# Recognition of acyl carrier protein by a nanobody

The starting design was a nanobody (VHH) seated against helices and adjoining loops of its target, acyl carrier protein. All structures and binding outcomes described here were computed rather than measured.

Target sequence: MEENIEARVKKVVAEQLSINEADIKNESAFIEDLGADSLDTVELVMALEDAFGIEIPDSEQEKLRTVQQAIDYIKEHQKA

Starting nanobody: QVQLQESGGGLVMTGGSLRLSCAVSGRTDGLSIIAWFRQAPGKEREFVSGMSIKYDFTYSADSVKDRFTISRDKTKNTVYLQMNSLKPEDTAVYYCAATDRGSGGPIYHYEAYNYWGQGTQVTVSS

In silico complex, binder last:
């Protein structure tokens, strides 16, 4: 069931931010640690929605500041 | 414009298997999600299984997740739904659908999808 959501999240983040997947830690903050700007974070949320088949409402998007927070949200909301 | 064409439907006994195909043609470079939906008589179209085109990650409805597998052959621009351990309640018209997904509605609901095939009938008999 869990096809390693952590690894999949890191793959999406790495591609969206044009960074090396190996440089991403679960505790990495998108802006402070990985260099995302406000446009990057909007695009990242959209990419996560499409990659995992989930919906992330605006109210939840502001809570997703780190890679771990994204992982946790996806584990809680993904159907499979 | 994207064109989707399903094939592979038919009559099968309970416990049997079928593989559906969805041929994808046209301008596909903007698509983000492709999915299978089904519609039984008197019901709304319901989500069955889908995948992100960019990452090939897959997701399925709970009712089918251990029996149905979505996959893609990029060289043939074809998406498949392998259906195993079929039950009479799986009887429906199966649709291939796709979206270029802007800020639309819920991805698991048919309203989020812009492109649809004509459907292929699957009938599972006792």
């Amino acid at each position: 069931m869990e096809e390693n959501i952590e690894a999949r999240v890191k793959k999406v983040v790495a591609e969206q931010l044009s960074i090396n997947e190996a440089d991403i830690k679960n505790e990495s903050a998108f802006i402070e640690d990985l260099g995302a700007d406000s446009l990057d974070t909007v695009e990242l949320v959209m990419a996560l929605e499409d990659a995992f088949g989930i919906e992330i409402p605006d109210s939840e998007q502001e809570k997703l500041r780190t890679v771990q927070q994204a992982i946790d949200y996806i584990k809680e909301h993904q159907k499979a | 414009q994207v064109q989707l064409q399903e094939s592979g439907g038919g009559l099968v006994m309970t416990g049997g298997s079928l593989r559906l195909s969805c041929a994808v043609s046209g301008r596909t470079d903007g698509l983000s999600i492709i999915a299978w939906f089904r519609q039984a008589p008197g019901k709304e179209r319901e989500f069955v299984s889908g995948m992100s085109i960019k990452y090939d990650f897959t997701y399925s409805a709970d009712s089918v997740k251990d029996r149905f597998t979505i996959s893609r052959d990029k060289t043939k621009n074809t998406v498949y739904l392998q259906m195993n351990s079929l039950k009479p309640e799986d009887t429906a018209v199966y649709y291939c659908a796709a979206t270029d997904r802007g800020s639309g509605g819920p991805i698991y609901h048919y309203e989020a999808y812009n492109y649809w095939g004509q459907g292929t009938q699957v009938t599972v008999s006792s």

Numbering is sequential along each chain and follows no antibody scheme. In the binder's CDR2 loop, Phe57 lay against target Arg8, Lys11, Val12, Ala51 and Phe52, while Tyr55 met target Val12, Glu15 and Ala51 and hydrogen-bonded to Gln16. Binder Ser52 and Tyr59 rested on target Ala51 and Phe52, respectively.

Target Asp50 took a hydrogen bond from Ser32 of CDR1 and formed a salt bridge with Arg101 of CDR3. Farther along CDR3, Ile107 touched target Gly53, and Tyr108 touched target Lys79.

## Round 1: p.Ser52Arg/p.Tyr59Trp

With the starting design as the baseline, p.Ser52Arg/p.Tyr59Trp lowered predicted affinity. Binder Ser52 and Tyr59 had fitted against target Ala51 and Phe52, and the variant could not be placed reliably. Both replacements were larger, so crowding was a plausible cause.

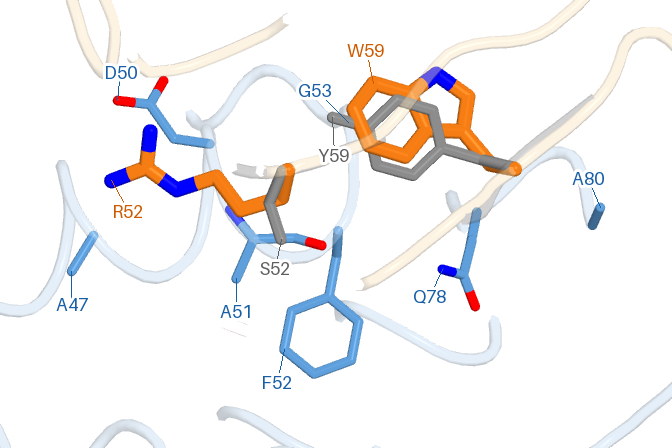
The p.Ser52Arg/p.Tyr59Trp variant is laid onto the earlier pose near target Ala51 and Phe52, with old side chains gray, new ones orange and target residues blue. The close-ups each come from a single predicted structure, whose polar contacts are dashed; the description keeps to bonds found in a majority of the models.

## Round 2: p.Ser52His/p.Phe57Trp

In simulations of the complex, p.Ser52His/p.Phe57Trp was predicted to bind less favorably than the starting design. No dependable pose emerged. An indole may have been too large for the site of binder Phe57, between target Val12 and Phe52, or histidine too bulky beside target Ala51.

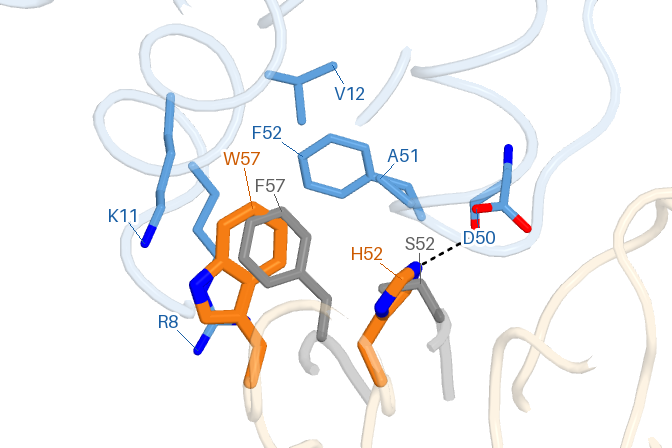
The p.Ser52His/p.Phe57Trp edits are shown with target Arg8, Val12, Ala51 and Phe52.

## Round 3: p.Tyr55Ser/p.Pro106Leu

For p.Tyr55Ser/p.Pro106Leu, the predicted effect on binding was about neutral, and the starting design was retained. The pose was different, however: binder Ser55 hydrogen-bonded to target Asp33 in place of the tyrosine's contacts around target Gln16. Neither residue at binder position 106 made steady contact. The tie therefore did not show that tyrosine was dispensable in the original pose.

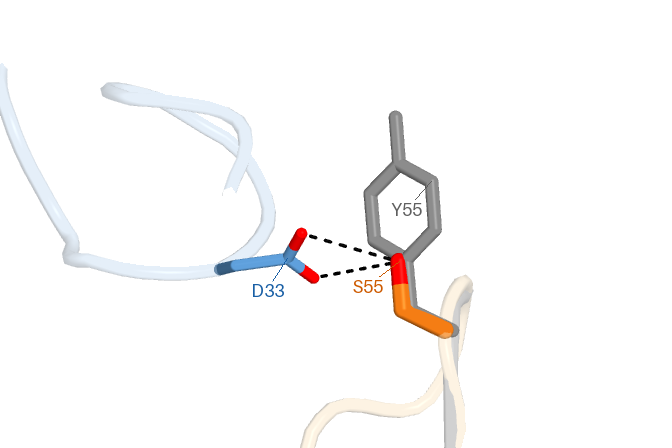
The p.Tyr55Ser edit is shown with target Asp33, the old binder laid onto the new pose.

## Round 4: p.Asp29Ser/p.Lys54Ser/p.Gly105Lys

Taking on p.Asp29Ser/p.Lys54Ser/p.Gly105Lys improved predicted binding, and all three edits were carried forward. Binder position 29 had no steady contact before or after. Position 54 exchanged glancing contact with target Glu15 and Gln16 for a brush with Asp50, and position 105 grazed target Gly53 instead of Glu55. Such faint contacts did not explain the gain.

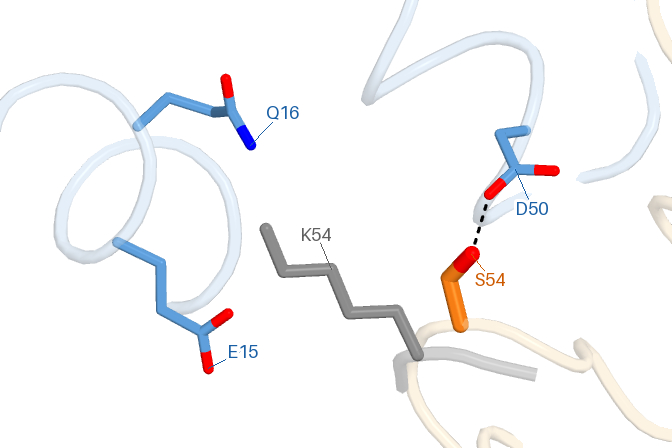
The p.Lys54Ser edit is shown with target Glu15, Gln16 and Asp50.

## Round 5: p.Tyr59Asp/p.Pro106Tyr

Relative to the best design so far, p.Tyr59Asp/p.Pro106Tyr sharply lowered predicted affinity and left the pose uncertain. Binder Tyr59 had hydrogen-bonded to the backbone of target Ala51 and leaned on Phe52 and Gln78, while binder Pro106 met target Ala80. A short, charged aspartate probably could not replace the ring, although the added bulk at 106 may also have mattered.

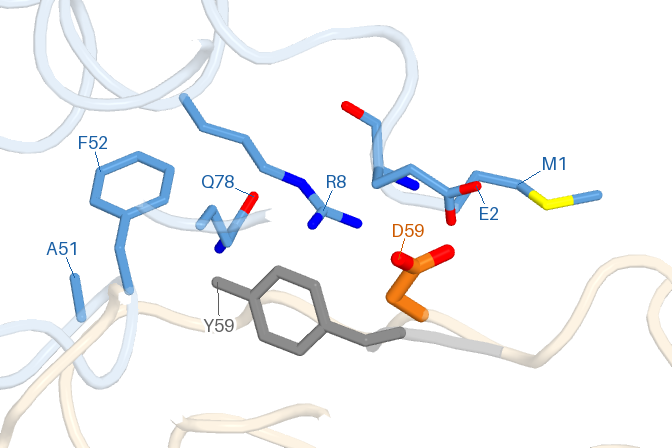
The p.Tyr59Asp edit is laid onto the earlier pose near target Ala51, Phe52 and Gln78.

## Round 6: p.Ser52Asp/p.Tyr55Ala

As modelled, p.Ser52Asp/p.Tyr55Ala bound far less favorably than the best design so far, with no convincing placement. Alanine lacked both the ring that had covered target Val12 and the hydroxyl suited to bonding with target Gln16. Aspartate at binder position 52, beside target Ala51, may also have been repelled by target Asp50.

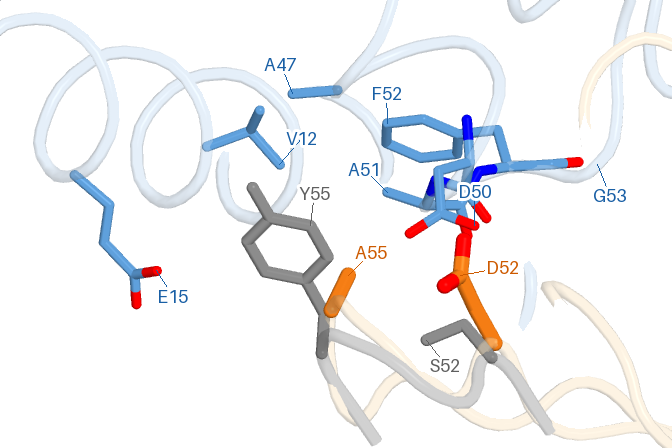
The p.Ser52Asp/p.Tyr55Ala edits are laid onto the earlier pose near target Val12, Glu15, Asp50 and Ala51.

## Round 7: p.Lys105Gly/p.Ile107Leu

The prediction for p.Lys105Gly/p.Ile107Leu was favorable, and both edits were kept. Binder Ile107 had rested on target Gly53 and Gln78, whereas Leu107 lay against Gly53 and joined it in a backbone-to-backbone hydrogen bond. The restored binder Gly105 skimmed target Gly53, Ile54 and Glu55. Removing the lysine side chain or isoleucine's β-branch may have let the two loops fit more closely.

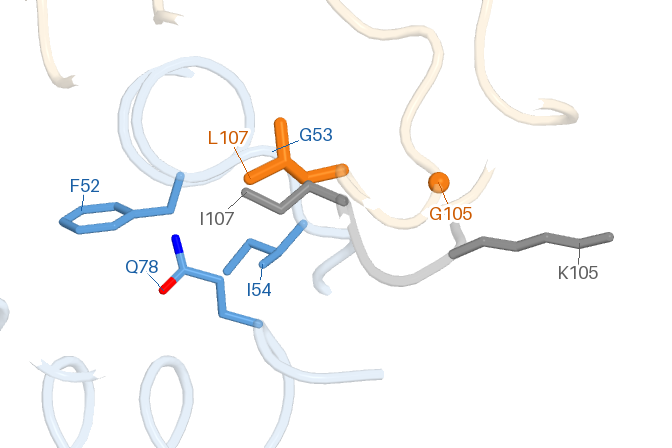
The p.Lys105Gly/p.Ile107Leu edits are shown with target Gly53, Ile54 and Gln78.

## Round 8: p.Ser32Trp/p.Gly102Ala

Introducing p.Ser32Trp/p.Gly102Ala brought a large predicted loss of binding, and no reliable pose was found. Binder Ser32 had hydrogen-bonded to both the side chain and backbone of target Asp50, which also bonded to the backbone of binder Gly102. Extra bulk at either position could have disturbed this compact network.

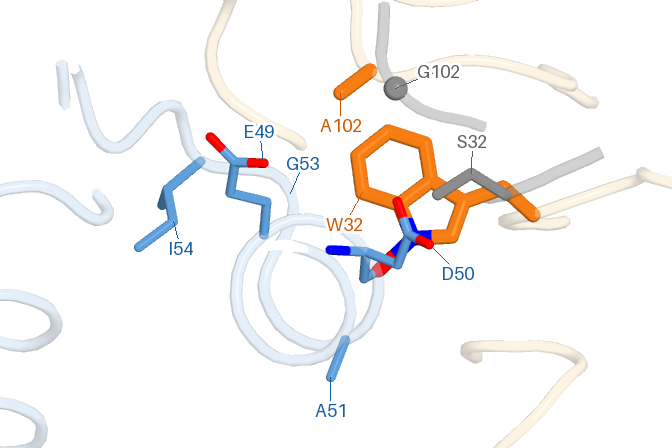
The p.Ser32Trp/p.Gly102Ala edits are shown with target Glu49, Asp50 and Gly53.

## Round 9: p.Ser32Trp/p.Tyr59His

Against the best design so far, p.Ser32Trp/p.Tyr59His lowered predicted affinity. In a shifted pose, binder Trp32 spread over target Glu49, Asp50, Gly53 and Ile54, bonding to the backbone but not the side chain of Asp50. Binder His59 engaged target Glu3 and Gln78, giving up the tyrosine's hold on Ala51 and Phe52. Binder Ser52 gained a hydrogen bond to the target Ala51 backbone, and binder Arg101 a salt bridge to target Glu49. The new contacts apparently did not repay those displaced.

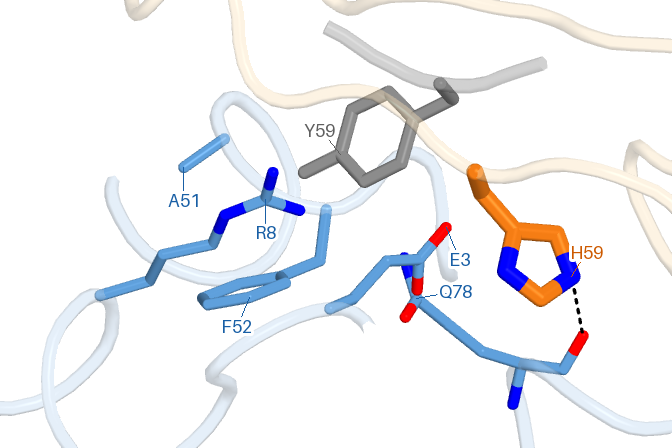
The p.Tyr59His edit is shown with target Glu3, Ala51, Phe52 and Gln78.

## Round 10: p.Ser32Ala/p.Pro106Leu

As modelled, p.Ser32Ala/p.Pro106Leu bound more favorably than the best design so far and replaced it. Binder Ala32 stayed against target Asp50 without serine's hydrogen bonds. Where proline had only grazed target Gly53, binder Leu106 settled onto target Ile54, whose backbone now bonded to that of binder Gly105. Binder Tyr59 lost contact with target Phe52. The nonpolar pairing of leucine and isoleucine may have outweighed the losses, but neither edit was tested alone.

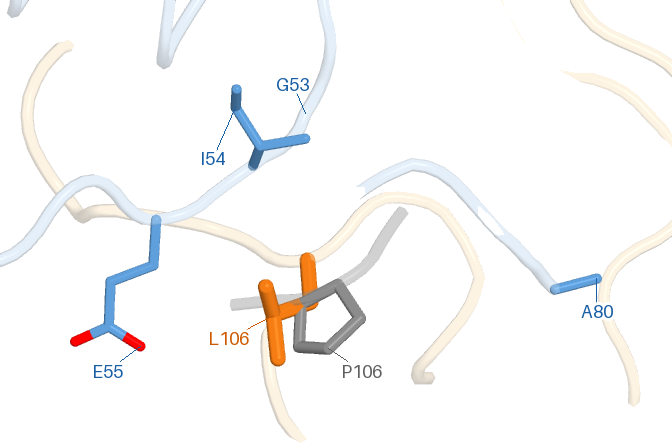
The p.Pro106Leu edit is shown with target Gly53, Ile54 and Glu55.

## Round 11: p.Arg101Asn/p.Gly105Tyr

The computed effect of p.Arg101Asn/p.Gly105Tyr was strongly unfavorable, and the pose was unresolved. Neutral asparagine could not preserve the salt bridge from binder Arg101 to target Asp50. Tyrosine may also have hindered the backbone bond from binder position 105 to target Ile54.

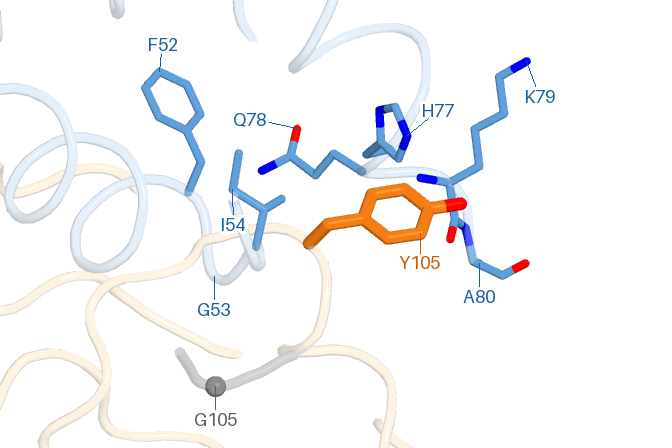
The p.Gly105Tyr edit is laid onto the earlier pose near target Gly53, Ile54 and Gln78.

## Round 12: p.Thr28Ile/p.Gly105Ala/p.Leu106Arg

With p.Thr28Ile/p.Gly105Ala/p.Leu106Arg, the binder suffered a large loss of predicted binding and could not be positioned with confidence. Binder Thr28 had made no lasting contact, whereas Gly105 and Leu106 both held target Ile54. Disruption there seemed likelier, as charged arginine is a poor partner for isoleucine.

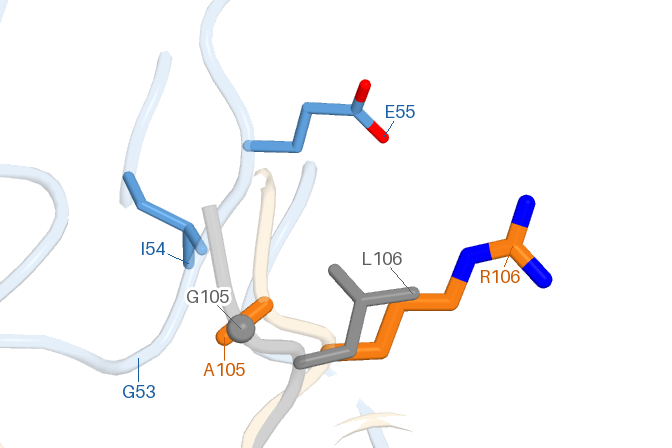
The p.Gly105Ala/p.Leu106Arg edits are laid onto the earlier pose near target Gly53, Ile54 and Glu55.

## Round 13: p.Ala32Asp/p.Gly102Ala/p.Ser103Thr

Compared with the best design so far, p.Ala32Asp/p.Gly102Ala/p.Ser103Thr greatly lowered predicted affinity and gave no trustworthy pose. Target Asp50 had touched binder Ala32, bonded to the Gly102 backbone and brushed Ser103. A second carboxylate there may have been repelled, although p.Gly102Ala, shared with round 8, was also a possible cause.

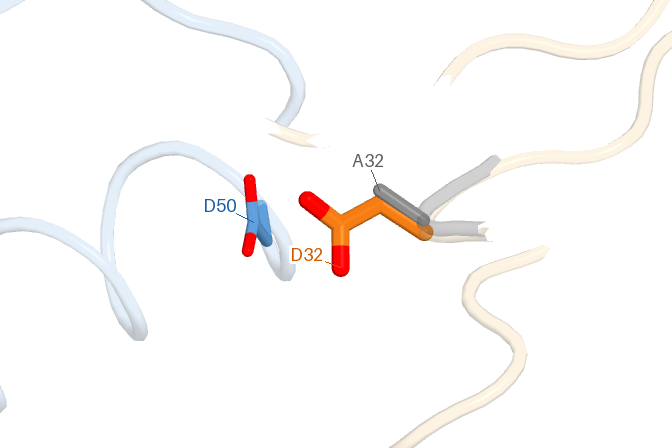
The p.Ala32Asp edit is laid onto the earlier pose beside target Asp50.

## Round 14: p.Ile33Val/p.Tyr59Ala

In the modelled complex, p.Ile33Val/p.Tyr59Ala bound far less favorably than the best design so far, and its placement was uncertain. Binder Ile33 had only skimmed target Asp50, Ala51 and Gly53, while binder Tyr59 had bonded to the Ala51 backbone and met target Gln78. Losing the tyrosine was the more evident explanation, though it was not isolated.

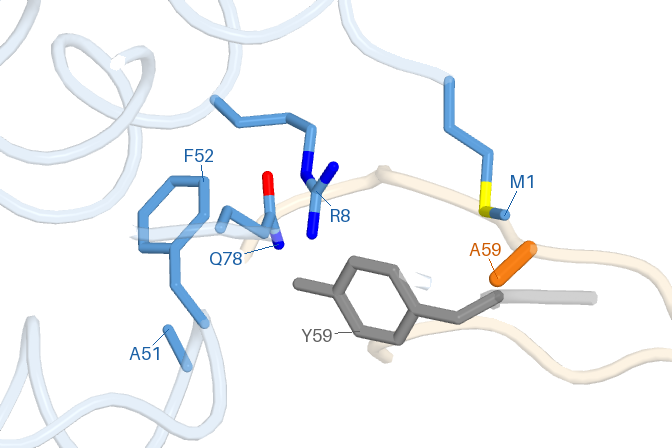
The p.Tyr59Ala edit is shown with target Ala51, Phe52 and Gln78.

## Round 15: p.Ile33Phe/p.Asp56Glu/p.Leu107Gly

The prediction for p.Ile33Phe/p.Asp56Glu/p.Leu107Gly was strongly unfavorable. Binder Phe33 now lay against target Gly53, while binder Gly107 kept the backbone bond to that residue but lost leucine's packing. Binder position 56 still made no steady contact. Binder Gly105 and Leu106 also released target Ile54, and binder Phe57 left target Phe52, suggesting that the disturbance had spread across the interface.

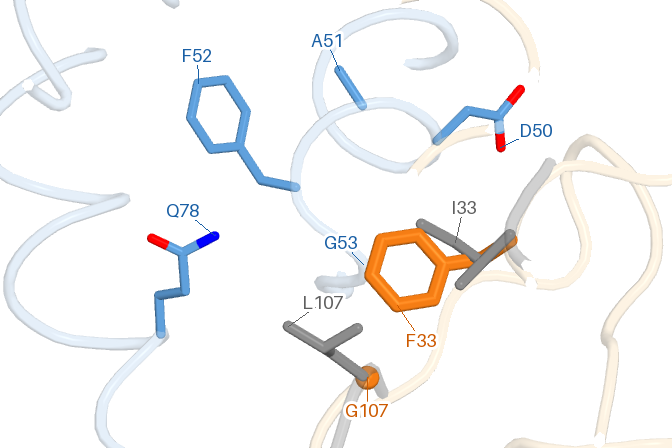
The p.Ile33Phe/p.Leu107Gly edits are shown with target Phe52, Gly53 and Gln78.

## Round 16: p.Phe57Tyr/p.Gly105Leu

Introducing p.Phe57Tyr/p.Gly105Leu caused a large predicted loss of binding, with no credible pose. The added hydroxyl may have suited the site around target Val12 and Phe52 poorly. Alternatively, leucine may have distorted the binder backbone where glycine had bonded to target Ile54.

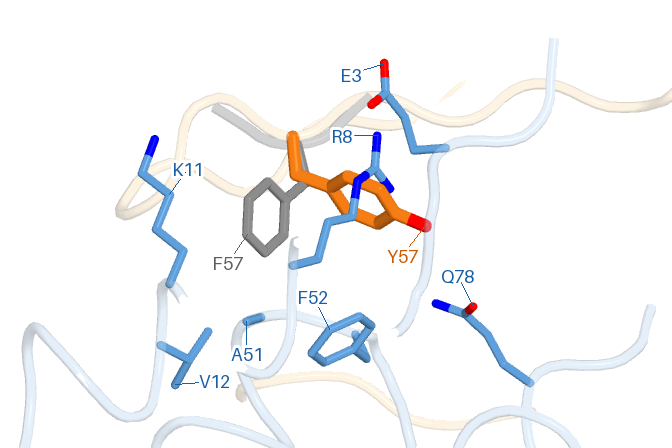
The p.Phe57Tyr edit is laid onto the earlier pose near target Arg8, Val12 and Phe52.

## Round 17: p.Tyr55Phe/p.Leu106Glu

With the best design so far as the baseline, p.Tyr55Phe/p.Leu106Glu sharply reduced predicted affinity and left the pose in doubt. Phenylalanine lacked the hydroxyl for bonding to target Gln16, and glutamate put a charge where leucine had met target Ile54, close to acidic target Glu55. Either change could have been responsible.

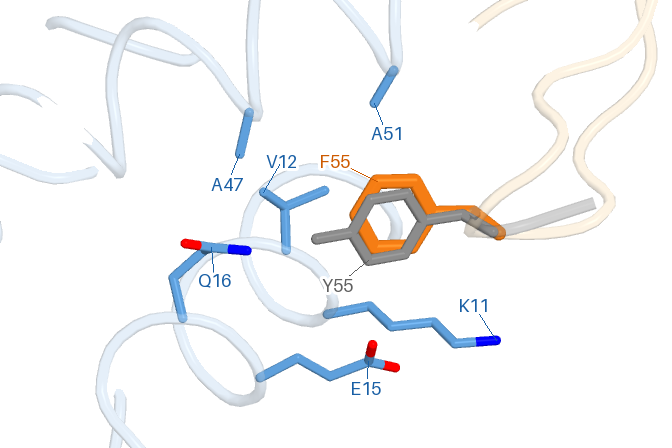
The p.Tyr55Phe edit is laid onto the earlier pose near target Val12, Glu15 and Gln16.

## Round 18: p.Asp100Leu/p.Ala112Ser

As modelled, p.Asp100Leu/p.Ala112Ser bound more favorably than the best design so far, and both edits were kept. Binder position 100 only grazed target Asp50 before and after, position 112 made no steady contact, and Gly105 lost its backbone bond to target Ile54. The contacts did not account for the gain, though removing a negative charge near target Asp50 may have helped.

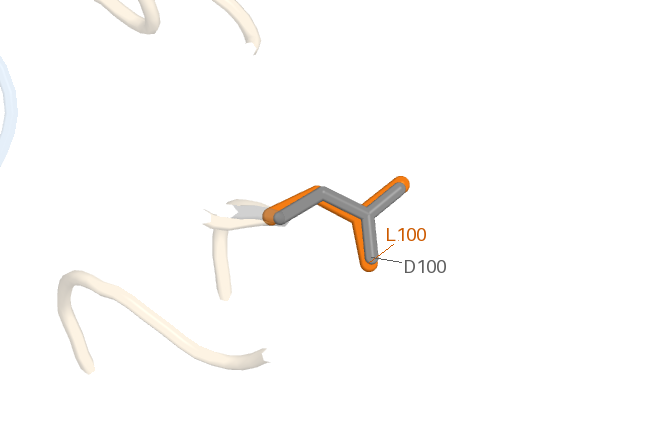
The p.Asp100Leu edit is shown with no target residue close enough to be drawn.

## Round 19: p.Tyr55Arg/p.Gly105Asp

The computed effect of p.Tyr55Arg/p.Gly105Asp was strongly unfavorable, and no dependable pose emerged. Flexible arginine may have failed to reproduce the tyrosine's fit against target Val12, Glu15 and Ala51. Aspartate, replacing a glycine that had brushed target Gly53 and Ile54, may have been repelled by neighboring target Glu55.

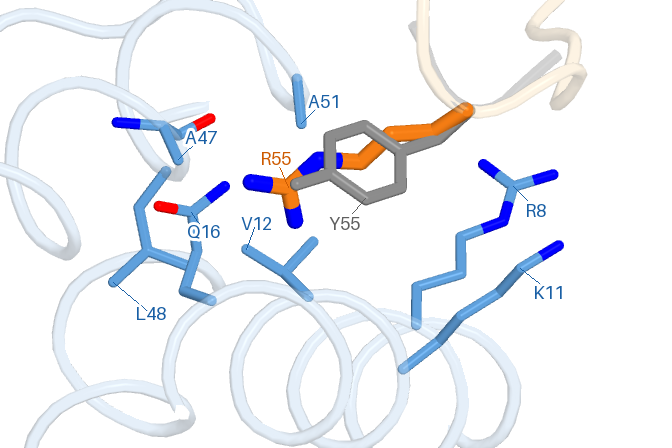
The p.Tyr55Arg edit is laid onto the earlier pose near target Val12, Gln16 and Ala51.

## The final design

The best design overall came from round 18 and carried p.Asp29Ser/p.Ser32Ala/p.Lys54Ser/p.Asp100Leu/p.Pro106Leu/p.Ile107Leu/p.Ala112Ser. Its predicted binding was far better than that of the starting design, and its interface was modelled with moderate confidence.

Final nanobody: QVQLQESGGGLVMTGGSLRLSCAVSGRTSGLAIIAWFRQAPGKEREFVSGMSISYDFTYSADSVKDRFTISRDKTKNTVYLQMNSLKPEDTAVYYCAATLRGSGGLLYHYESYNYWGQGTQVTVSS

The original CDR2 contacts were present, including binder Tyr59 against target Phe52, and the backbone of binder Thr58 bonded to target Arg8. CDR3 extended from target Asp50 across Gly53 and Ile54 to the target's C-terminus. There binder Leu107 met target Gln78, Tyr108 met target Gln78 and Lys79, and His109 lay against target Ala80 and bonded to its backbone.

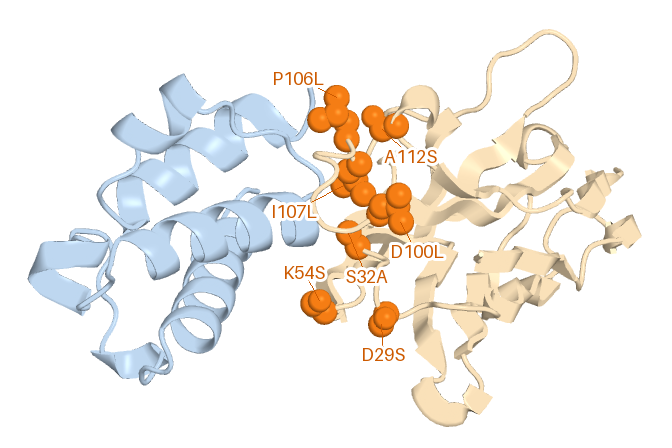
The whole final complex is shown with the target pale blue, the binder pale orange and side chains that differ from the start as orange spheres.

## What this target wants from a binder

Because edits always came in groups, the preferences of single positions remain inferences. On the target's helical surface around Val12, Ala51 and Phe52, the predictions favored the aromatic binder residues Tyr55, Phe57 and Tyr59 beside a small Ser52, with the tyrosines supplying hydrogen bonds as well as packing. Around target Asp50 they favored the binder's positive Arg101, the backbone of Gly102, a small residue at 32 and possibly an uncharged one at 100. Along target Gly53 and Ile54 they favored binder leucines at 106 and 107, with backbone pairing from 107. Glycine was the safest choice at binder position 105, although lysine appeared in one improved design.

The predictions disfavored variants that added acidic residues near target Asp50 or Glu55, enlarged binder positions 32, 33, 52 or 102, or exchanged the leucines at 106 and 107 for charged residues or glycine. No variant that replaced one of the three CDR2 aromatics, even with a close relative, improved predicted binding.